A phenylalanine on one helix of the target lies where both helices of a 66-residue minibinder meet its surface. The target is a PadR N-terminal domain-containing transcription regulator from a Bacillota bacterium. All structures and binding outcomes here are computer predictions, not measurements.

Target sequence: MACLQDSYLKQFKKGILEIVVLKLLEGREQYGYELISALNEKSRFLEVREGTLYPLLYRLEDEKLIDTRWQQAPVRGVPKKYYAITPKGKQVLGEVSKTWFAFSAEVGAILKGDGEQT

Starting binder sequence: SENEEKIAELKKQIKGLKRLKKALKKEKAREDNSLVRRLLQDQIAFVKALIQMLIAELAEAEAADN

Predicted structure:
Amino acid sequence: MACLQDSYLKQFKKGILEIVVLKLLEGREQYGYELISALNEKSRFLEVREGTLYPLLYRLEDEKLIDTRWQQAPVRGVPKKYYAITPKGKQVLGEVSKTWFAFSAEVGAILKGDGEQT
Amino acid sequence: SENEEKIAELKKQIKGLKRLKKALKKEKAREDNSLVRRLLQDQIAFVKALIQMLIAELAEAEAADN
Repeated sequence: MACLQDSYLKQFKKGILEIVVLKLLEGREQYGYELISALNEKSRFLEVREGTLYPLLYRLEDEKLIDTRWQQAPVRGVPKKYYAITPKGKQVLGEVSKTWFAFSAEVGAILKGDGEQT
Repeated sequence: SENEEKIAELKKQIKGLKRLKKALKKEKAREDNSLVRRLLQDQIAFVKALIQMLIAELAEAEAADN
């Protein structure tokens, strides 16, 4: 049985991970293994593995926030999938980023007890 | 006293978080995008947990004042 704190952290990490993935793909299209590498290089907090990333990528594709492409003319073996953000994905990235920053600021102000007055 | 100030601060924080939770629920109800909705749901759950934690802290502070 997961404790209450672990449950909150898992949910928060999952939502943050979706935002960061969209941000990385806004910069350039990438293969899944490149996304895993980039995420783990940039954040010790997120701790990303294939079992976490690929279900998330599927959901983002199903919602049309990203597209998948297949590597053309692979040198050897099976072609690999790579991912690219869509125009809808860019729009949604702007919305979720704004929502995240507004939320963080408001929680911080409440917990600090009027750190900034209105 | 310091304990009375802590109790007042906790009550103010709980009230603010309850208002934030209500606003987040309202925003989620009118949001069409699945990712934005998931983010708002996670934010609501986080605020609920904070409220519960602060209510417990408040109860301990009030009991210690006796």

That phenylalanine is Phe103. The binder's first helix runs past it toward the target's Ile110 and Leu111, while its second helix stretches from the target's Glu63 to Tyr8. Every substitution is made in the binder, and each mutant is compared with the parent sequence, meaning the best design so far.

In the binder's second helix, Leu35 nestles among the target's Glu18, Leu65, Val92 and Val96, and Gln43 rests on Phe103. What verdict describes the predicted effect of L35R with Q43F on binding? Decline. Arg35 forms salt bridges with the target's Glu18 and Glu63, and Phe43 reaches its Phe12, Thr99, Trp100 and Phe103. However, the binder's Arg38 loses its own bridge to Glu63. The arginines may compete, though either substitution could be responsible.

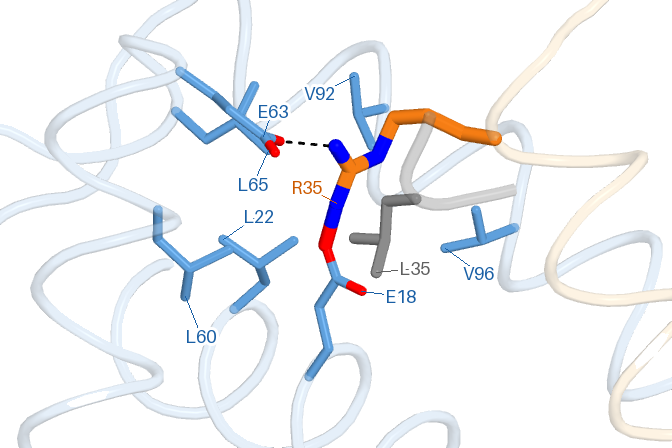
L35R near the target's Glu18, Glu63, Leu65 and Val92, with the old side chain gray, the new one orange and target residues blue. Throughout, dashed lines are the polar contacts of just the one model drawn; the discussion ignores those that don't recur across predictions.

Asp42, in the same binder helix, lies against the target's Gln11 and Phe12. Would D42E be worth keeping? Not especially; predicted binding barely changes. Glu42 touches the target's Gln11 and Lys14 and hydrogen-bonds to the Gly15 backbone, but leaves Phe12, apparently an even trade.

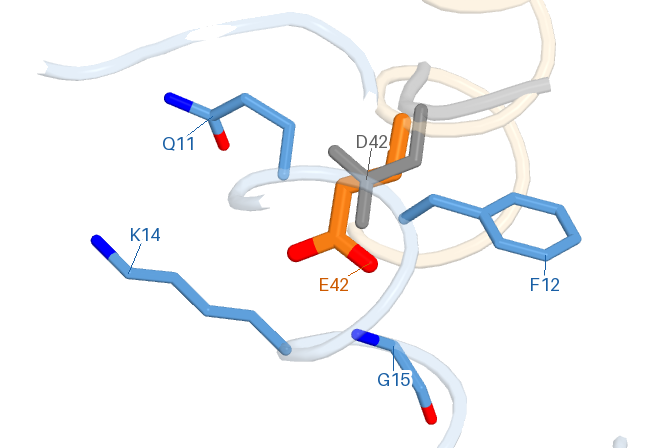
D42E with the target's Gln11, Phe12, Lys14 and Gly15.

The binder's loop residue Glu31 sits near the like-charged Glu95 of the target. In the second helix, Leu39 contacts the target's Ile19, Val96, Thr99 and Trp100, and Ala49 meets Tyr8. Do E31I, L39F and A49L together strengthen the binder's hold? No, computed binding stays roughly where it was. Ile31 makes no lasting contact, Phe39 exchanges Thr99 for Gly15, and Leu49 stays on Tyr8. Each change may be minor, or they may offset one another.

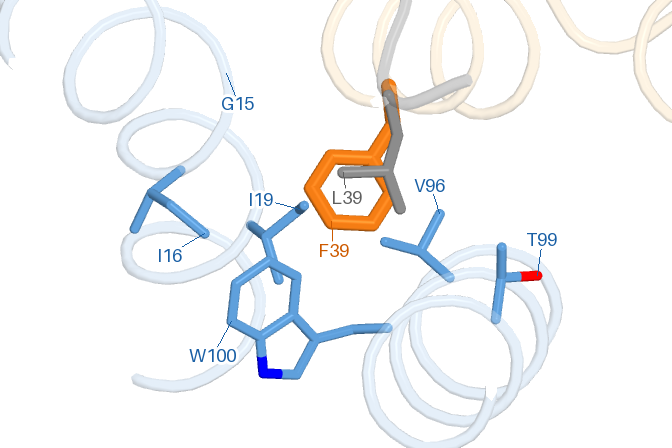
L39F among the target's Gly15, Ile19, Val96, Thr99 and Trp100.

At the start of the binder's second helix, Ser34 grazes the target's Glu63 and Val36 touches its Val96. What is the predicted consequence of S34P with V36M? Improvement. Pro34 settles against Glu63, and Met36 spreads across the target's Glu95, Val96 and Thr99. Proline often suits a helix's first turn, and methionine covers more surface than valine, so either could help. Both enter the parent sequence.

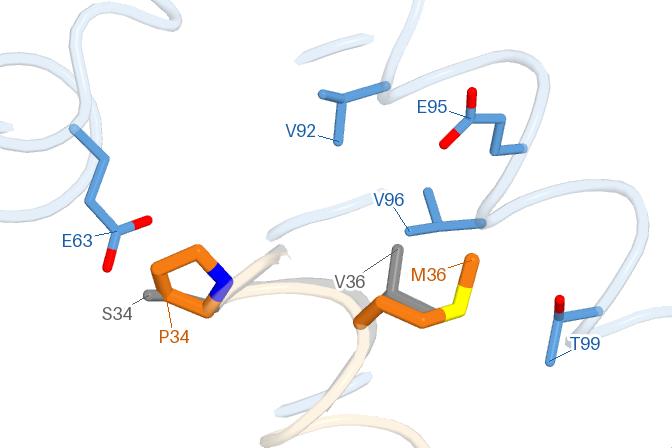
V36M and S34P with the target's Glu63, Glu95, Val96 and Thr99.

The binder's Arg38 forms salt bridges with the target's Glu18 and Glu63 while lying against the like-charged Arg59. Would R38S be worth adopting? No, predicted binding declines steeply. Ser38 has no stable contact, and the binder's Pro34 and Leu35 slip away from Glu63 and Val96, respectively. A long, positive side chain between the glutamates seems to anchor this end of the helix despite the nearby arginine.

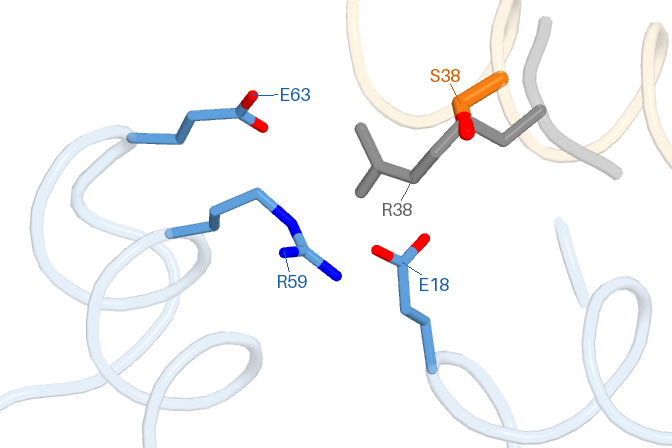
R38S with the target's Glu18, Arg59 and Glu63.

Asn33, in the binder's loop, leans on the target's Val92. Does N33M tighten the interaction? Yes, it strengthens modelled binding. Met33 keeps the same partner, and the binder's Leu39 regains a contact with Trp100 that had lapsed with S34P and V36M. A nonpolar side chain probably suits the valine better than an amide does. N33M is carried forward.

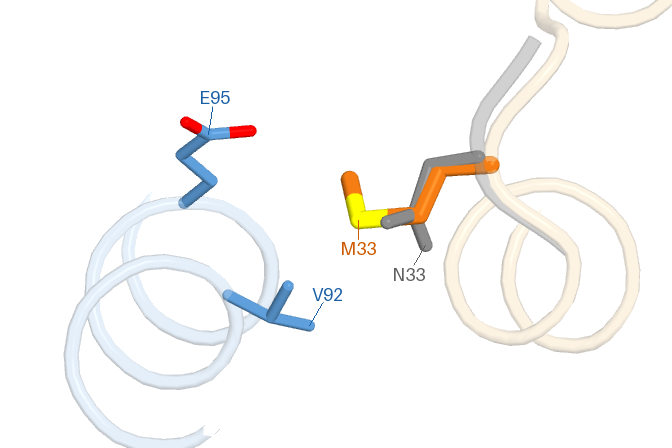
N33M beside the target's Val92 and Glu95.

Phe46, midway along the binder's second helix, sits among the target's Tyr8, Phe12 and Phe103. Which word sums up the predicted effect of F46L? None. Leu46 retains these partners, although the binder's Ala49 loses Tyr8. This aromatic patch apparently accepts a hydrophobic side chain without a ring. The parent sequence keeps phenylalanine.

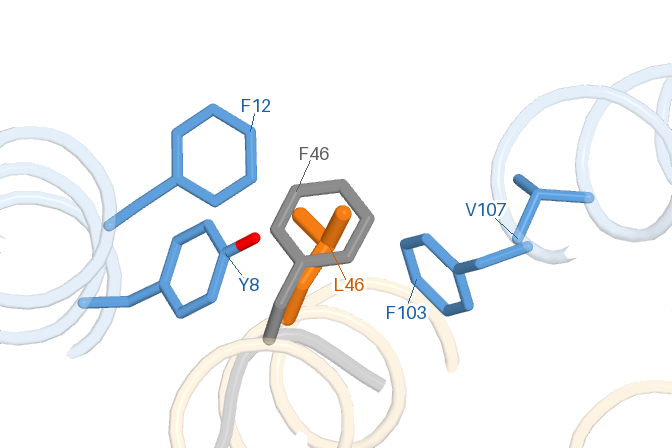
F46L among the target's Tyr8, Phe12 and Phe103.

In the binder's first helix, Glu9 brushes the target's Lys112 and Leu24 covers Phe103, while in the second, Arg38 bridges Glu18 and Glu63. Would E9Y, L24K and R38W be worth keeping together? No, computed binding falls sharply. Tyr9 hydrogen-bonds to the target's Leu111 backbone, but Lys24 only skims Phe103 and Glu106, and Trp38 hardly reaches Glu18. The lost salt bridges could explain the fall, as with R38S, though Lys24 may contribute.

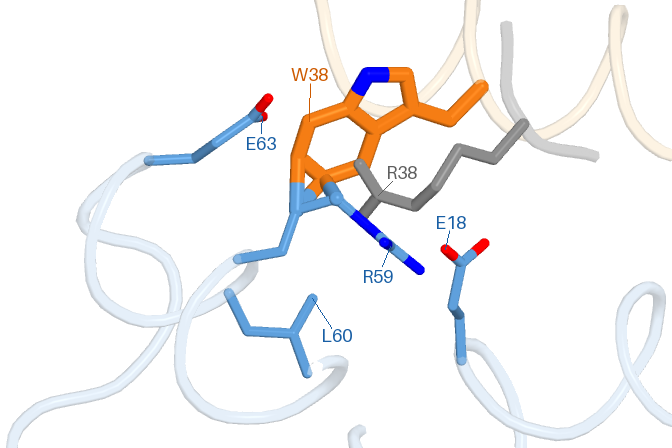
R38W with the target's Glu18, Arg59, Leu60 and Glu63.

Ala45, in the binder's second helix, scarcely meets the target's Gln11. Does A45M strengthen the hold? No, predicted binding stays about level. Met45 reaches the target's Tyr8, but the binder's Met53 leaves that ring and Asp42 leaves Gly15. The gain and losses may cancel.

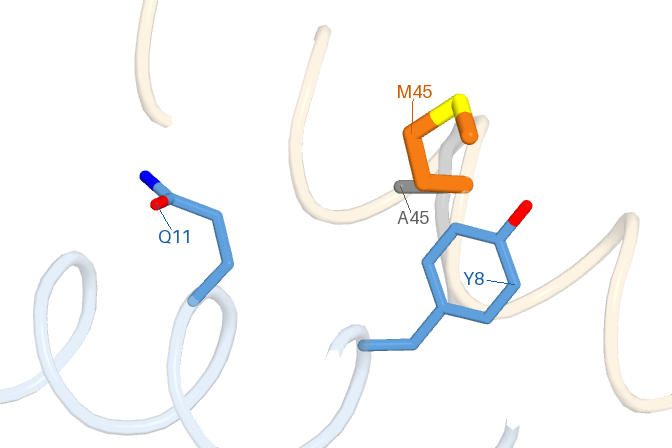
A45M beside the target's Tyr8 and Gln11.

The binder's Met36 spans the target's Glu95, Val96 and Thr99, and Gln43 adjoins Phe103. How is binding predicted to respond to M36E with Q43P? With a severe decline. No reliable bound arrangement emerges, so there are no new contacts to interpret. Proline in mid-helix could disrupt the backbone, and glutamate could repel Glu95, but their effects cannot be separated.

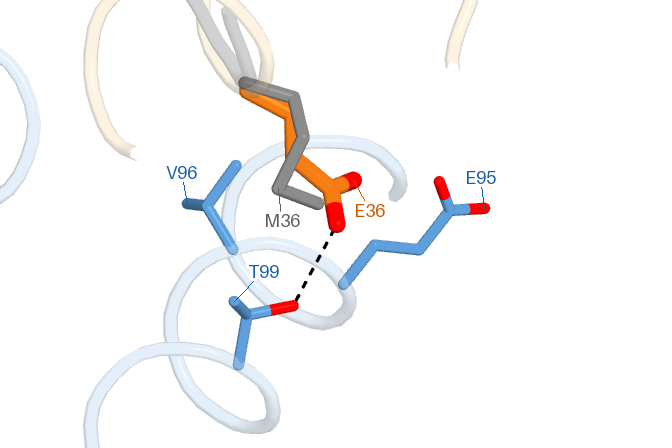
M36E with the target's Glu95, Val96 and Thr99.

Leu17, in the binder's first helix, presses on the target's Ile110, and Arg38 pairs with Glu18 and Glu63. Would L17A with R38L be worth adopting? No, modelled binding is far weaker. Ala17 is barely in reach of Ile110, and Leu38 only grazes Glu18. Like serine and tryptophan, leucine offers the glutamates no positive charge. That is a likely cause, although shortening residue 17 may cost something too.

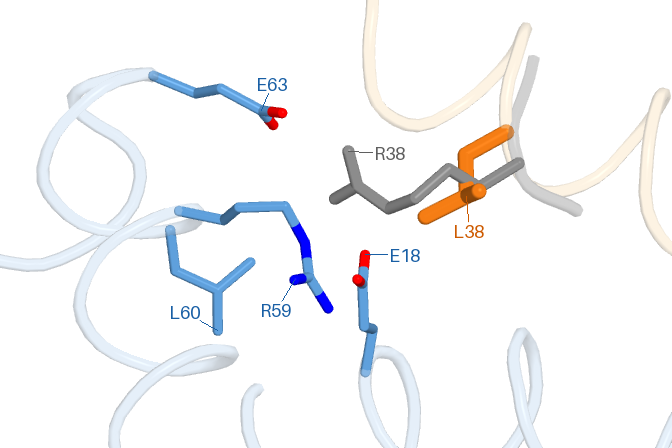
R38L with the target's Glu18, Arg59, Leu60 and Glu63.

The binder's Met33 rests on the target's Val92, and Gln43 on Phe103. Do M33K and Q43I strengthen binding? No, it is predicted to weaken. Lys33 leaves Val92 for a salt bridge with the target's Glu95, while Ile43 stays on Phe103. Elsewhere, contacts with the target's Tyr8, Trp100 and Ile110 drop away. An exposed salt bridge may be a poor exchange for nonpolar contact, or the branched isoleucine may fit the helix less well.

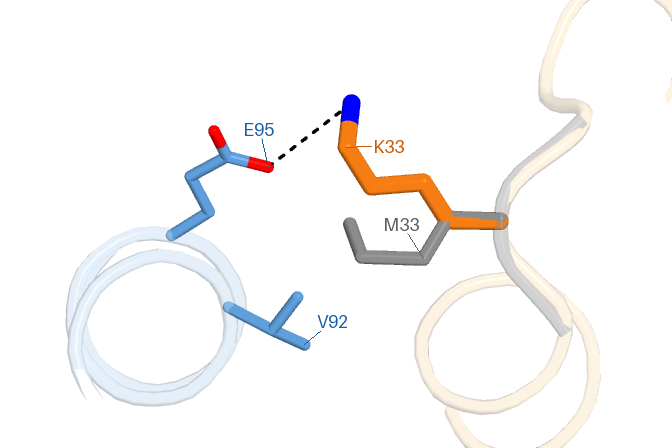
M33K beside the target's Val92 and Glu95.

The binder's Asp42 now hydrogen-bonds to the target's Gln11 and Gly15 backbone, while Phe46 contacts Tyr8, Phe12 and Phe103. What word describes the computed effect of D42A with F46L? Improvement. Ala42 fits against Phe12 and Gly15, Leu46 holds Phe12 and Phe103, and the binder's Lys48 and Ala49 gain the target's Tyr8 and Leu9, respectively. Since F46L alone made little difference, D42A probably drives the gain, perhaps with help from the leucine. A small, uncharged residue may let the helix seat more snugly than aspartate or glutamate does. Both substitutions join the parent sequence.

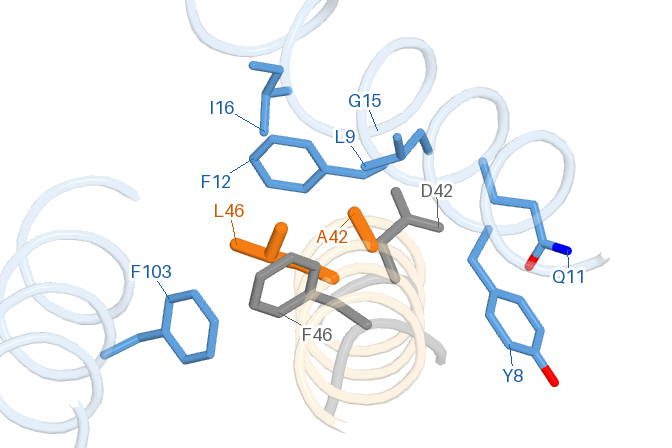
F46L and D42A with the target's Tyr8, Gln11, Phe12, Gly15 and Phe103.

The binder's Met36 still lies across the target's Glu95, Val96 and Thr99. Is M36Q worth keeping? Not especially; expected binding hardly moves. Gln36 gives up Glu95 but keeps the other partners and hydrogen-bonds to Thr99. A long, neutral side chain seems sufficient here, even a polar one.

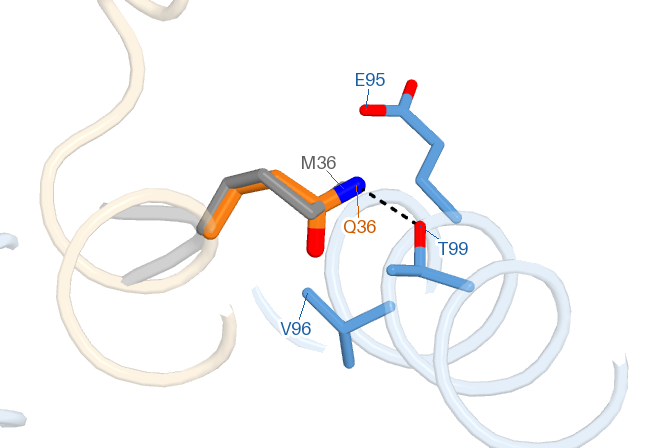
M36Q with the target's Glu95, Val96 and Thr99.

Glu27, in the binder's first helix, has no consistent partner. In the second, Ala45 now touches the target's Tyr8 and Gln11, and Ala49 its Tyr8 and Leu9. Do E27R, A45M and A49G improve the grip? No, predicted binding remains much the same. Arg27 also lacks a partner, Met45 keeps the alanine's contacts, and Gly49 merely brushes the target's Leu4 and Tyr8. The contacts do not show why thinner coverage carries no clear net cost.

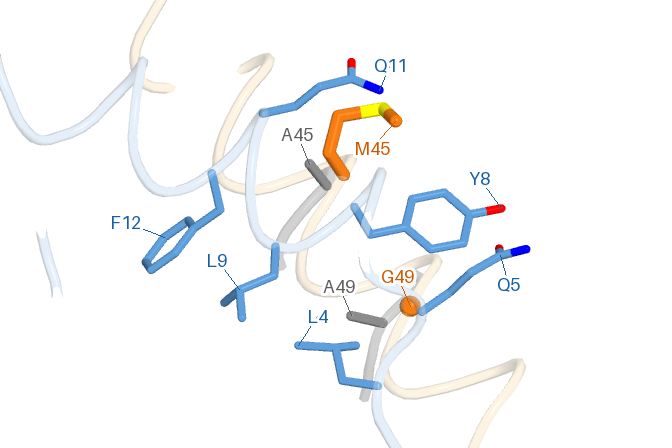
A45M and A49G with the target's Leu4, Tyr8, Leu9 and Gln11.

Along the binder's second helix, Gln43 touches the target's Phe103, Ala45 meets Tyr8 and Gln11, and Gln52 lies against Leu4, Gln5 and Tyr8, hydrogen-bonding to the Gln5 backbone. What is the predicted result of Q43D, A45Y and Q52I? Improvement. Asp43 stays on Phe103, Tyr45 adds the target's Phe12, and Ile52 keeps the glutamine's neighbours without its hydrogen bond. The binder's Ala49 backbone now bonds to Gln5, and Leu39 touches Trp100. Better nonpolar coverage around Tyr8 is a plausible reason, but no single substitution can be credited. All three are carried forward.

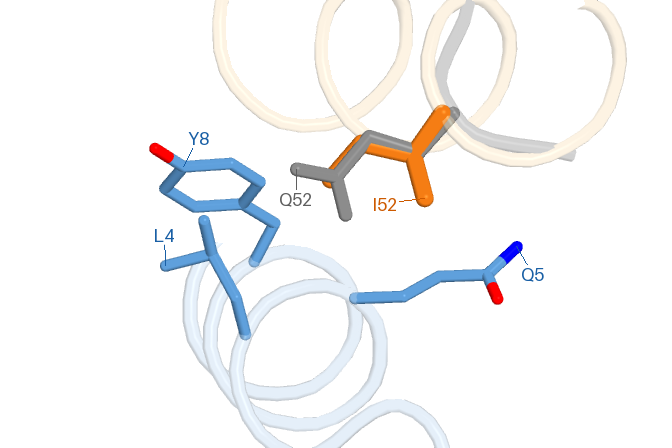
Q52I with the target's Leu4, Gln5 and Tyr8.

The binder's Leu46 sits between the target's Phe12 and Phe103. Would L46D be worth adopting? No, predicted binding drops drastically. The mutant yields no trustworthy complex. Phenylalanine and leucine both fit here, so the likely problem is burying a short, charged side chain among aromatic rings.

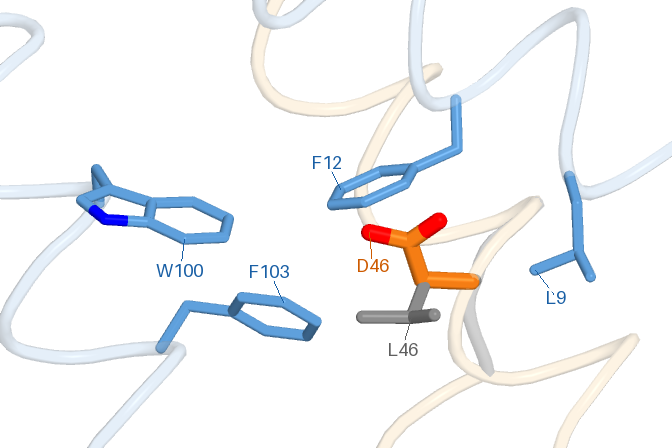
L46D laid onto the parent's pose, with the target's Leu9, Phe12, Trp100 and Phe103.

Gly16, in the binder's first helix, makes only glancing contact with the target's Ile110. Does G16A strengthen the hold? No, modelled binding is about the same. Ala16 meets Ile110 and the binder's Gln13 hydrogen-bonds to that residue's backbone, but the binder's Leu20 loses touch with it. Contact seems to be redistributed rather than added.

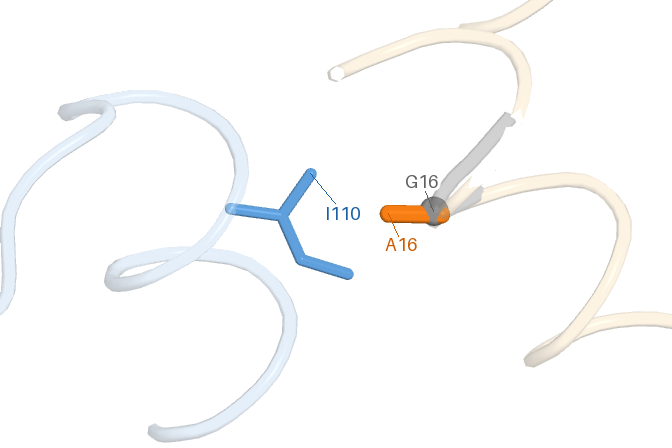
G16A beside the target's Ile110.

In the binder's loop, Met33 covers the target's Val92. What word captures the predicted effect of M33L? None. Leu33 covers the same valine, suggesting that nonpolar character matters more than exact shape. The parent sequence keeps methionine.

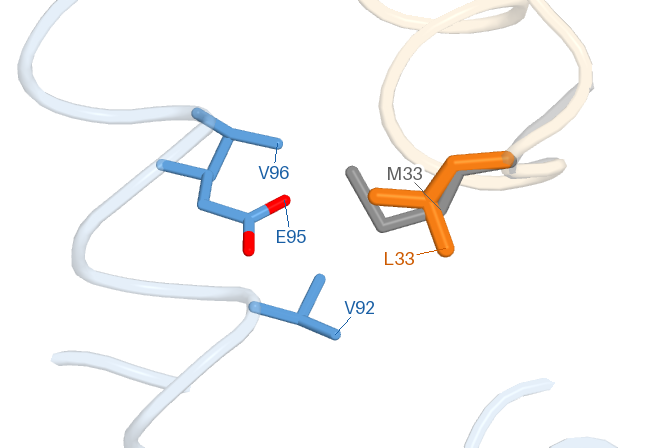
M33L with the target's Val92, Glu95 and Val96.

The best design overall carries N33M, S34P, V36M, D42A, Q43D, A45Y, F46L and Q52I. It is predicted to bind far better than the starting design, and its interface is modelled with confidence.

Final binder sequence: SENEEKIAELKKQIKGLKRLKKALKKEKAREDMPLMRRLLQADIYLVKALIIMLIAELAEAEAADN

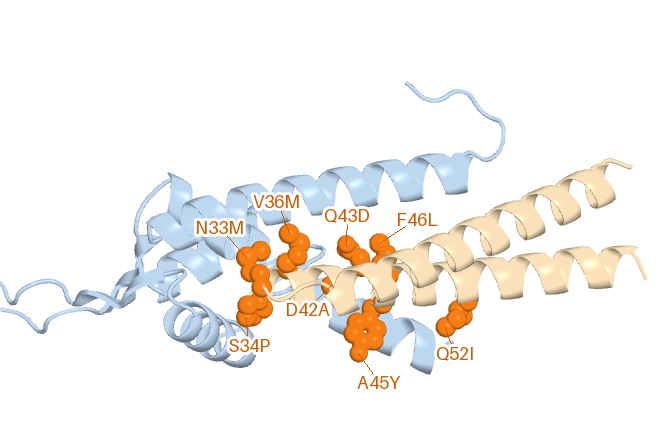
The whole final complex, with the target pale blue, the binder pale orange and side chains that differ from the start as orange spheres.

The predictions favor two features most clearly: arginine at binder position 38, bridging the target's Glu18 and Glu63, and leucine or phenylalanine at 46, between its Phe12 and Phe103. Around these, they favor methionine or leucine at 33 against the target's Val92, methionine or glutamine at 36 over Val96 and Thr99, and alanine at 42 facing Phe12 and Gly15. The binder's Pro34, Asp43, Tyr45 and Ile52 belong to improved combinations, though their individual value is unresolved.

The favored design also keeps the binder's Leu35 and Leu39 on the nonpolar surface around the target's Val96, and Leu17, Leu20 and Leu24 along the stretch from Phe103 to Ile110. The predictions argue against removing the positive charge at 38 or placing an acid at 46. Less certainly, because each came with another substitution, they discourage proline at 43, glutamate at 36, and trading nonpolar contact at 33 or 35 for a salt bridge.